The target was a kinase domain-containing protein from the bacterium Nonomuraea, possibly just one domain of it, and the binder was a 120-residue nanobody. Structures and changes in binding alike came from a prediction model, with nothing measured in the lab.

Target sequence: QPGSLNLHLQQRAGAGVSLAWSLQVLDQVLAGLQAAALSDIIHLDIKPQNIVLDGPANIRIIDWGMSQLHQAGKSVSTVSPGGTKWFASPEQLGATDAAPSGLSDLYGVGALAYWLLTGQAPLRREIETTIGTDAGADLLQVRHLMQAGTRPERADHLTPNVPEHLGRLIDQWLNYTPTNRIPHGMNPTAALSWARTALS

Starting nanobody: EVQLVESGGGLVQPGGSLRLSCTTSTSIFSLYRMGWYRQAPGKQRELVASIITPRFINYADSMKGRFTISRDNARNTVFLEMNNLTTEDTAVYYCNARGRYGVDDSPSYWGQGTQVTVSS

Predicted starting complex, target first:
């Protein structure tokens, strides 16, 4: 997709990525998801390929096809061509019996944040020792890694310019269990509003 | 286009040490994930070590702490220090560069490889 976040950063090997810029991008993604949630719409396919740059720090979320399948009552298990497994939540990969929800979008934002701040999708570092090749992991391997309790290394441990509280926040959004992605006892409908406040 | 040139391979006795170097042509070297892979005859190429930053390093479990990857961004060079070598370390060692923000289909660049032979 021309103008997509993945192409922009890949072509420059991440030149120009800063913490401040990343936070602006993430806030706009959360704002877009929050707006959709007002109409009971969840995206279910948040990844760099679906974020289009529409100015220096202006973004648009595209490819709501997974949302349309979900609204029609169809299965929303991951069948994405082109290797989007790294940004899919455990429930989308079938690692748990939980149904995808708005908290699945929060996981997707967590994975996007991790990728923006470290330069690599979560769990990719952890699975490379097992695969031993440049070919990448398949969906089943990623699911099994999640089910085994493997956690991505904290972003603030890998990248010194990431504040500790942001590293903890991203790690929380990447929790295996959807209800643990938000503060204990919080209503899930408040998740995106809370996430924007927590990010600032 | 990234070009990679490995050096430092050779013949060494068991228990010996070698230091491999890989120099790259790109002015944006510091933005790349660099890696070392190896391939023994009849086997699949396998990860040895990779580095993005000094805090973001990955080692294959089989290296038993004997190998150390590092990089010198000012000289566009990545290194692999190999200690306590055994005959099982005999392989062609390949340098790899990959853009940090790649997803599954991101391009990857490979050197031609340097032979390491561990033999009495």
């Amino acid at each position: 997709q021309p103008g997509s976040l993945n192409l922009h950063l890949q072509q420059r090997a991440g030149a120009g990525v800063s913490l401040a810029w990343s936070l602006q991008v993430l806030d706009q993604v959360l704002a877009g998801l929050q707006a959709a949630a007002l109409s009971d719409i969840i995206h279910l396919d948040i990844k760099p390929q679906n974020i289009v740059l529409d100015g220096p720090a202006n973004i648009r979320i595209i490819d709501w096809g997974m949302s349309q399948l979900h609204q029609a009552g169809k299965s929303v298990s991951t069948v994405s061509p082109g290797g989007t497994k790294w940004f899919a939540s455990p429930e989308q990969l079938g690692a748990t019996d939980a149904a995808p929800s708005g908290l699945s979008d929060l996981y997707g934002v967590g994975a996007l944040a991790y990728w923006l701040l470290t330069g690599q999708a979560p769990l990719r570092r952890e699975i490379e020792t097992t695969i031993g090749t440049d070919a990448g992991a398949d969906l089943l391997q990623v699911r099994h890694l999640m089910q085994a309790g493997t956690r991505p290394e904290r972003a603030d441990h890998l990248t010194p310019n990431v504040p500790e509280h942001l590293g903890r926040l991203i790690d929380q959004w990447l929790n295996y269990t959807p209800t643990n992605r938000i503060p204990h006892g919080m209503n899930p409908t408040a998740a995106l509003s809370w996430a924007r406040t927590a990010l600032s | 286009e990234v070009q990679l040139v490995e050096s430092g391979g050779g013949l060494v006795q068991p228990g010996g040490s070698l230091r491999l170097s890989c120099t790259t042509s790109t002015s944006i070297f510091s933005l790349y994930r660099m890696g070392w892979y190896r391939q023994a005859p009849g086997k699949q190429r396998e990860l040895v070590a990779s580095i993005i930053t000094p805090r973001f390093i990955n080692y294959a479990d089989s290296m038993k702490g004997r190998f150390t990857i590092s990089r010198d961004n000012a000289r566009n060079t990545v290194f692999l220090e190999m200690n306590n070598l055994t005959t099982e370390d005999t392989a062609v060692y390949y340098c790899n560069a990959r853009g940090r923000y790649g997803v599954d289909d991101s391009p990857s660049y490979w050197g031609q490889g340097t032979q390491v032979t561990v033999s009495s």

Residues are numbered sequentially along each chain, not by an antibody scheme. The site combined helices and loops. The nanobody's third binding loop, CDR3, reached target Leu9, Gln10 and Trp115, along with the positively charged Lys85 and Arg124. CDR2 lay against target Thr118, Arg125 and Leu158, while CDR1 touched Ala13 and Glu128, and the framework met the loop from Gly132 to Asp134. Each design added mutations to the parent sequence, meaning the best one up to that point.

The first design combined p.Gly102Met and p.Ser108Pro in CDR3. The backbone of Gly102 had hydrogen-bonded to target Arg124, and Ser108 to target Asp134. The modelled interface improved, and both mutations were carried forward. Met102 kept the backbone bond and added packing against target Gln10, while Pro108 made no lasting contact. Framework Arg45 gained a salt bridge to target Asp134. Methionine may have filled empty space and proline may have stiffened the loop, but their contributions could not be separated.

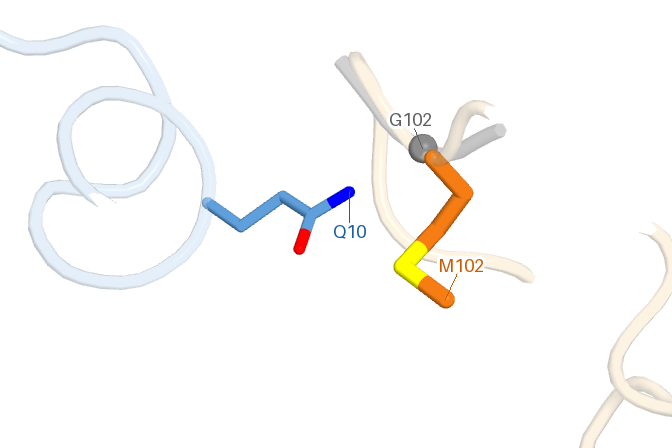
The p.Gly102Met mutation beside target Gln10, with the old residue gray, the new one orange and the target blue. In every panel, a dashed line is a polar contact in that particular model; only those that persist from model to model count as bonds in the text.

Next came p.Arg98Leu and p.Tyr101Arg, also in CDR3. Arg98 had sat near the like charge of target Arg124. Tyr101 had packed against target Leu9, Gly14, Trp115, Leu116 and Gly119, with several hydrogen bonds involving backbone atoms. This design came out far behind in the prediction, and the nanobody could not be placed reliably. A charged side chain probably suited that largely nonpolar pocket poorly, although Leu98 may have contributed.

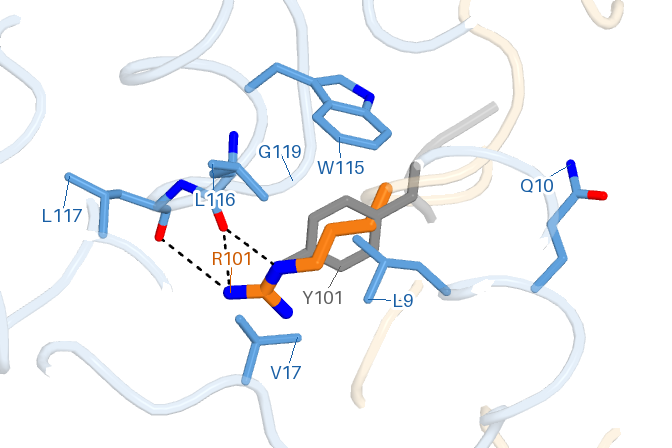
The p.Tyr101Arg mutation among target Leu9, Gln10, Trp115 and Leu116.

The p.Tyr101Leu mutation changed the same pocket residue alone. The design was much less likely to bind, by the model, and again had no dependable binding geometry. Hydrophobicity alone was apparently insufficient: branched leucine lacks the reach and flat face of an aromatic ring.

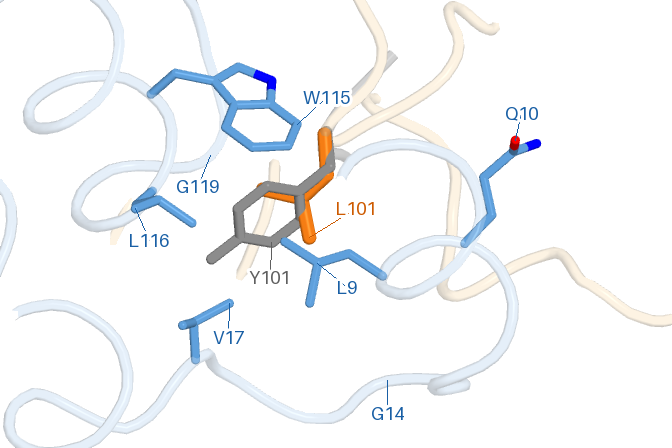
The p.Tyr101Leu mutation with target Leu9, Gly14, Trp115 and Gly119.

Another design paired p.Arg55Thr in CDR2 with p.Arg98Trp. Arg55 had hydrogen-bonded to the backbone of target His157 and rested on Pro160, while Arg98 lay near target Arg124. The pair was predicted to be deleterious. Thr55 retained only the Pro160 contact, and Trp98 packed against Arg124. Any relief of charge repulsion may have been outweighed by the lost hydrogen bond or the added bulk.

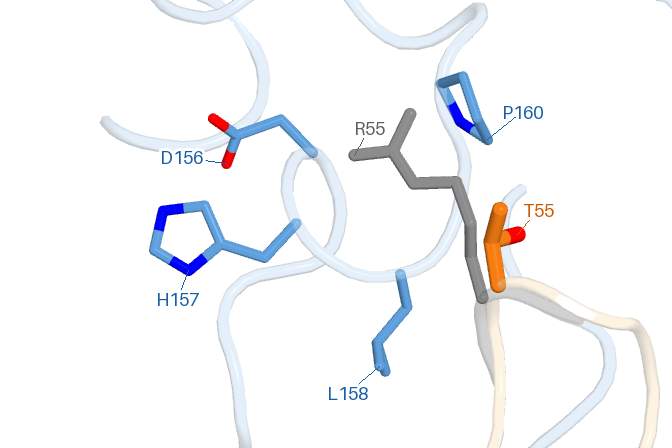
The p.Arg55Thr mutation near target His157, Leu158 and Pro160.

In CDR2, p.Phe56Gln replaced a ring that had lain against target Thr118, Gln120, Arg125 and Leu158. This design came out ahead in the prediction and became the parent sequence. Gln56 still touched Leu158 and now hydrogen-bonded to the backbone of Thr118, although binder Asn58 lost its bond to target Thr129. On this partly polar patch, a well-placed amide seemed to be worth more than broad packing.

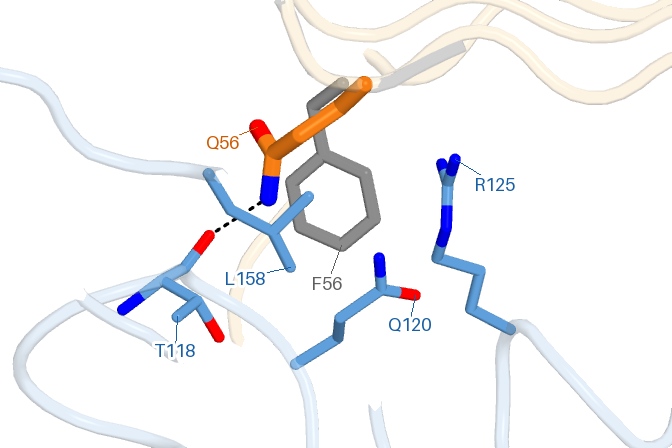
The p.Phe56Gln mutation with target Thr118, Gln120, Arg125 and Leu158.

The mutations p.Arg33Leu in CDR1 and p.Asp105Tyr in CDR3 each replaced a charged residue. Arg33 had formed a salt bridge with target Glu128, and Asp105 with target Lys85 and Arg124. The modelled interface deteriorated sharply, leaving no trustworthy arrangement of the two proteins. Lost charge pairing was the likely cause, though either mutation could have dominated.

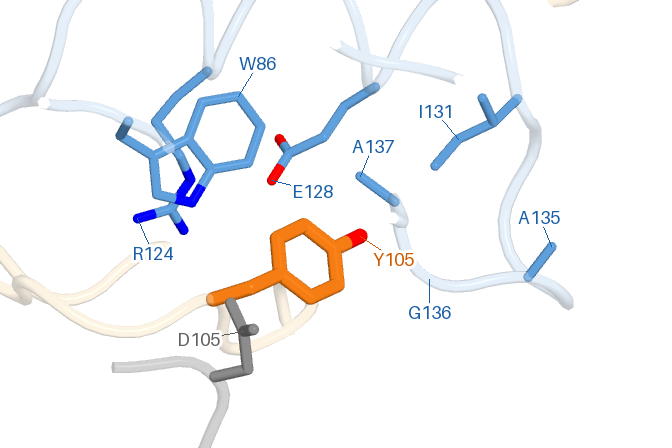
The p.Asp105Tyr mutation with target Trp86, Arg124 and Glu128.

The following design carried p.Arg98Gln and p.Tyr101His, changing the neighbour of target Arg124 and the ring in the Leu9 and Trp115 pocket. It was far inferior in the prediction. Gln98 only grazed Arg124. His101 retained several hydrogen bonds but no longer packed against target Gly14 or Leu116. A smaller, more polar ring may have filled the pocket poorly, but the effect of Gln98 was not isolated.

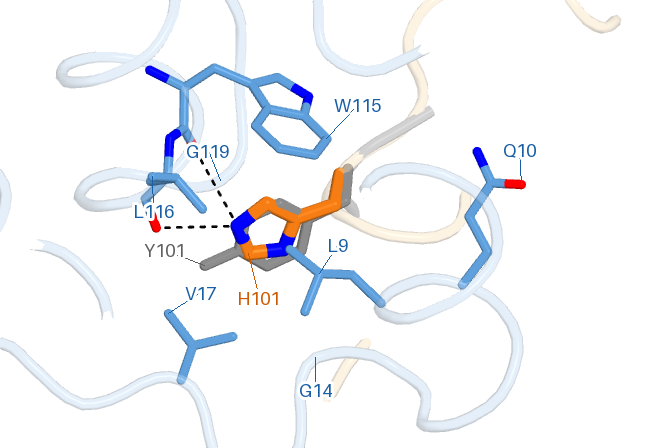
The p.Tyr101His mutation among target Leu9, Gly14, Trp115 and Leu116.

CDR2 then received p.Thr53Arg and p.Gln56Arg. Thr53 had only brushed target Leu158, whereas Gln56 had packed against it and bonded to target Thr118. By the model, binding became much less likely, and no convincing complex emerged. Two long, positive side chains may have crowded the patch or been repelled by target Arg125.

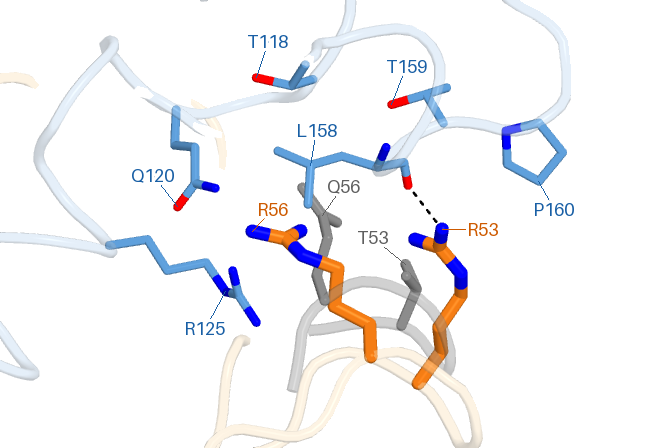
The p.Thr53Arg and p.Gln56Arg mutations near target Thr118, Arg125 and Leu158.

The pair p.Ile52Leu in CDR2 and p.Asn96His at the base of CDR3 altered residues with little direct involvement. Ile52 had skimmed target Gln120, and Asn96 had no consistent partner. The design came out behind in the prediction. Leu52 and His96 made only glancing contact with target Thr118 and Glu128, respectively, so the contacts did not explain the decline.

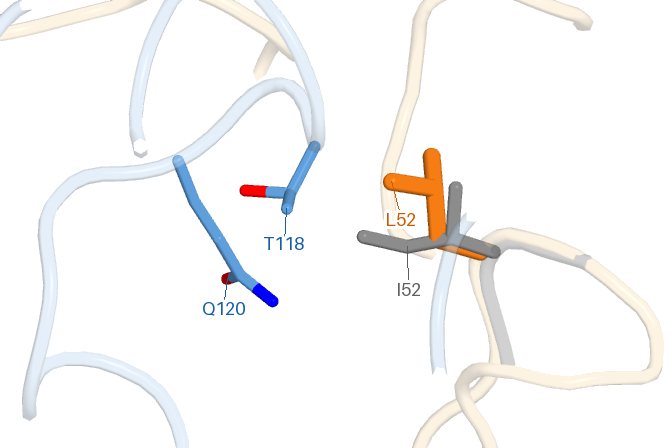
The p.Ile52Leu mutation beside target Thr118 and Gln120.

With p.Gln56Trp, a single mutation replaced the amide that bonded to target Thr118 and touched Leu158. It was predicted to be strongly deleterious. Trp56 packed against the same target residues as the original phenylalanine, but the bond to Thr118 was gone. With both rings trailing glutamine, this position appeared to reward a slim hydrogen-bonding side chain over aromatic surface.

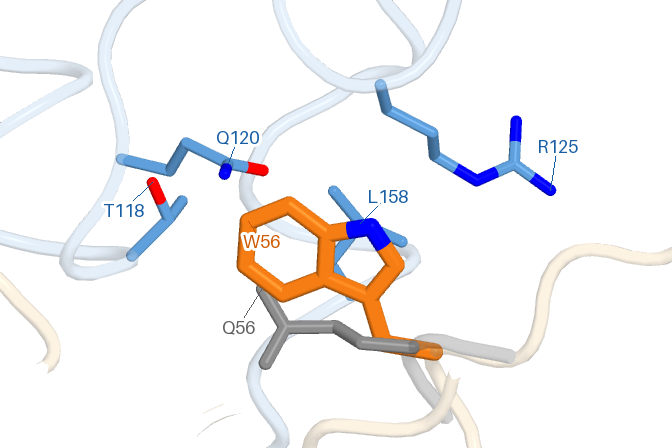
The p.Gln56Trp mutation with target Thr118, Gln120, Arg125 and Leu158.

The next design joined p.Leu31Ala in CDR1 to p.Tyr101Phe. Leu31 had rested on target Ala13, and Tyr101 had occupied the pocket, with a hydrogen bond to the backbone of target Leu116. The modelled interface improved, making this the new parent sequence. Ala31 kept the Ala13 contact and gained a backbone hydrogen bond to target Gln10. Phe101 lost its links to Leu116 but stayed against Leu9, Gly14, Trp115 and Gly119, and now packed on Gln10 too. Framework Gln44 and Arg45 also gained contacts with target Thr133 and Asp134. Trimming both side chains may have let the nanobody settle closer, though neither mutation was tested alone.

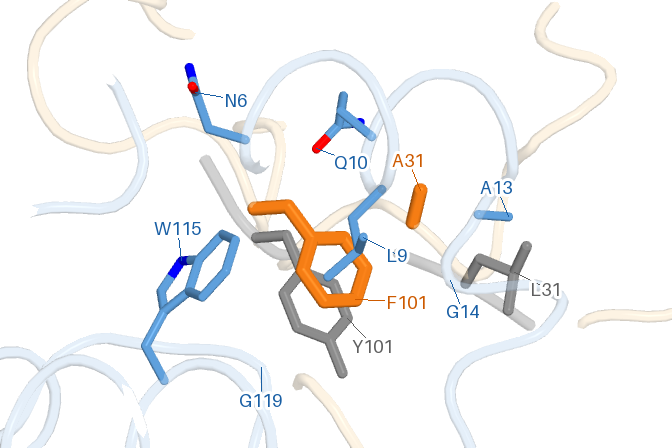
The p.Leu31Ala and p.Tyr101Phe mutations with target Leu9, Gln10, Ala13 and Trp115.

In CDR3, p.Phe101Val and p.Asp105Glu replaced the pocket ring and an aspartate that now lay against target Gly82. The design was far inferior by the model. Val101 packed only against target Leu9 and Gln10, Glu105 scarcely reached Gly82, and the bond from binder Ala31 to Gln10 disappeared. Valine was probably too short for the pocket, although the longer acid may also have mattered.

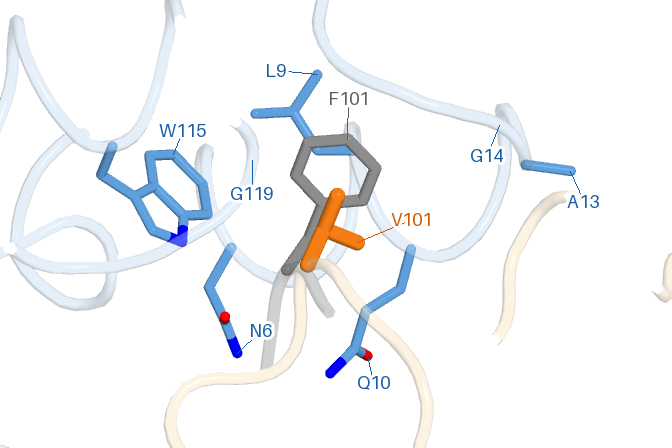
The p.Phe101Val mutation with target Leu9, Gln10, Gly14 and Trp115.

Arginines were introduced by p.Tyr32Arg in CDR1 and p.Ser50Arg in CDR2. Tyr32 had lightly touched target Gln10, and Ser50 had hydrogen-bonded to target Glu128. This design fell well behind in the prediction. Arg50 formed a salt bridge with Glu128 and Arg32 found no regular partner, while contacts made by binder Ala31, Gln44 and Arg45 were lost. Glu128 already paired with binder Arg33 and Arg98, so another arginine may have crowded it and shifted the nanobody.

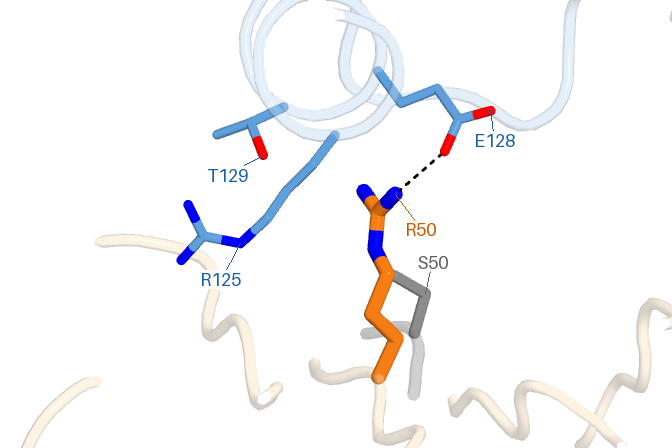
The p.Ser50Arg mutation near target Arg125, Glu128 and Thr129.

Another CDR3 design combined p.Phe101Asn and p.Asp104Tyr. Phe101 had filled the pocket. Asp104 had formed salt bridges with target Lys85 and Arg124 and hydrogen bonds with Trp86 and the Gly83 backbone. The modelled interface deteriorated greatly. Asn101 bonded to target Trp115 and Gly119 but no longer packed against Gln10 or Gly14, and Tyr104 merely leaned on target Gln49. Losing the ring and the charged network together could account for the drop.

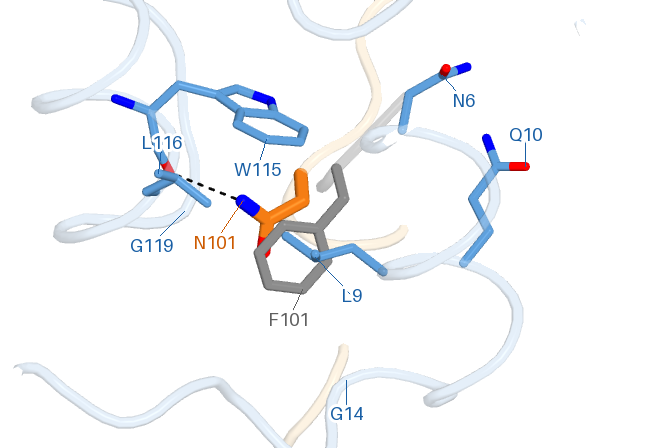
The p.Phe101Asn mutation among target Leu9, Gln10, Trp115 and Gly119.

The mutations p.Arg98Asn and p.Phe101Tyr changed an arginine that now packed against target Arg124 and paired with Glu128, and returned the hydroxyl to the pocket ring. The design was less likely to bind, by the model. Asn98 made no persistent contact. Tyr101 regained its bond to target Leu116, but binder Ala31 and Arg100 lost their backbone bonds to target Gln10. Either the missing salt bridge or a repositioned ring could have been responsible.

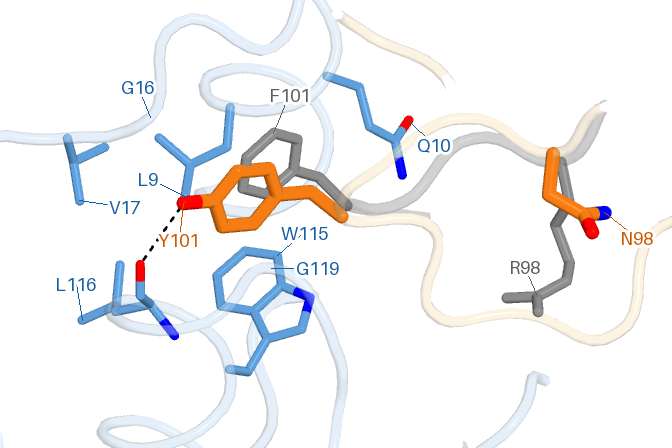
The p.Phe101Tyr and p.Arg98Asn mutations, with target Leu9, Gln10, Trp115 and Leu116.

The best design overall carried p.Leu31Ala, p.Phe56Gln, p.Tyr101Phe, p.Gly102Met and p.Ser108Pro. It came out far ahead of the starting nanobody in the prediction, with a confidently modelled interface.

Final nanobody: EVQLVESGGGLVQPGGSLRLSCTTSTSIFSAYRMGWYRQAPGKQRELVASIITPRQINYADSMKGRFTISRDNARNTVFLEMNNLTTEDTAVYYCNARGRFMVDDSPPYWGQGTQVTVSS

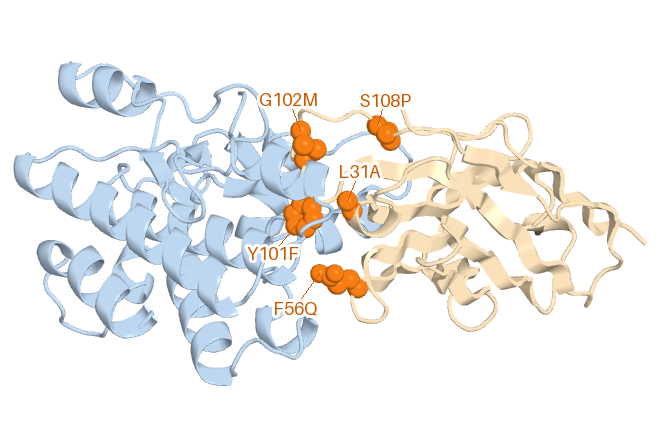
The whole final complex, with the target pale blue, the nanobody pale orange and the changed side chains as orange spheres.

For this target, the predictions favored a six-membered aromatic ring at binder position 101, against target Leu9 and Trp115. Leucine failed there alone, and arginine, histidine, valine and asparagine all appeared in much poorer designs. At position 56, they favored glutamine, which bonded to the target Thr118 backbone, over large rings. Alanine at 31 and methionine at 102, both engaging target Gln10, were favored along with proline at 108, though only in combinations.

The predictions also supported keeping binder Asp104 and Asp105 near the target's Lys85 and Arg124, Arg33 and Arg98 at target Glu128, and Arg55 at target His157, with the caution that this evidence came from paired mutations. No design that replaced Arg98 came out ahead, despite its like-charged neighbour. The changes to avoid, by the model, were shrinking the pocket ring, removing established salt bridges and adding arginines to CDR2.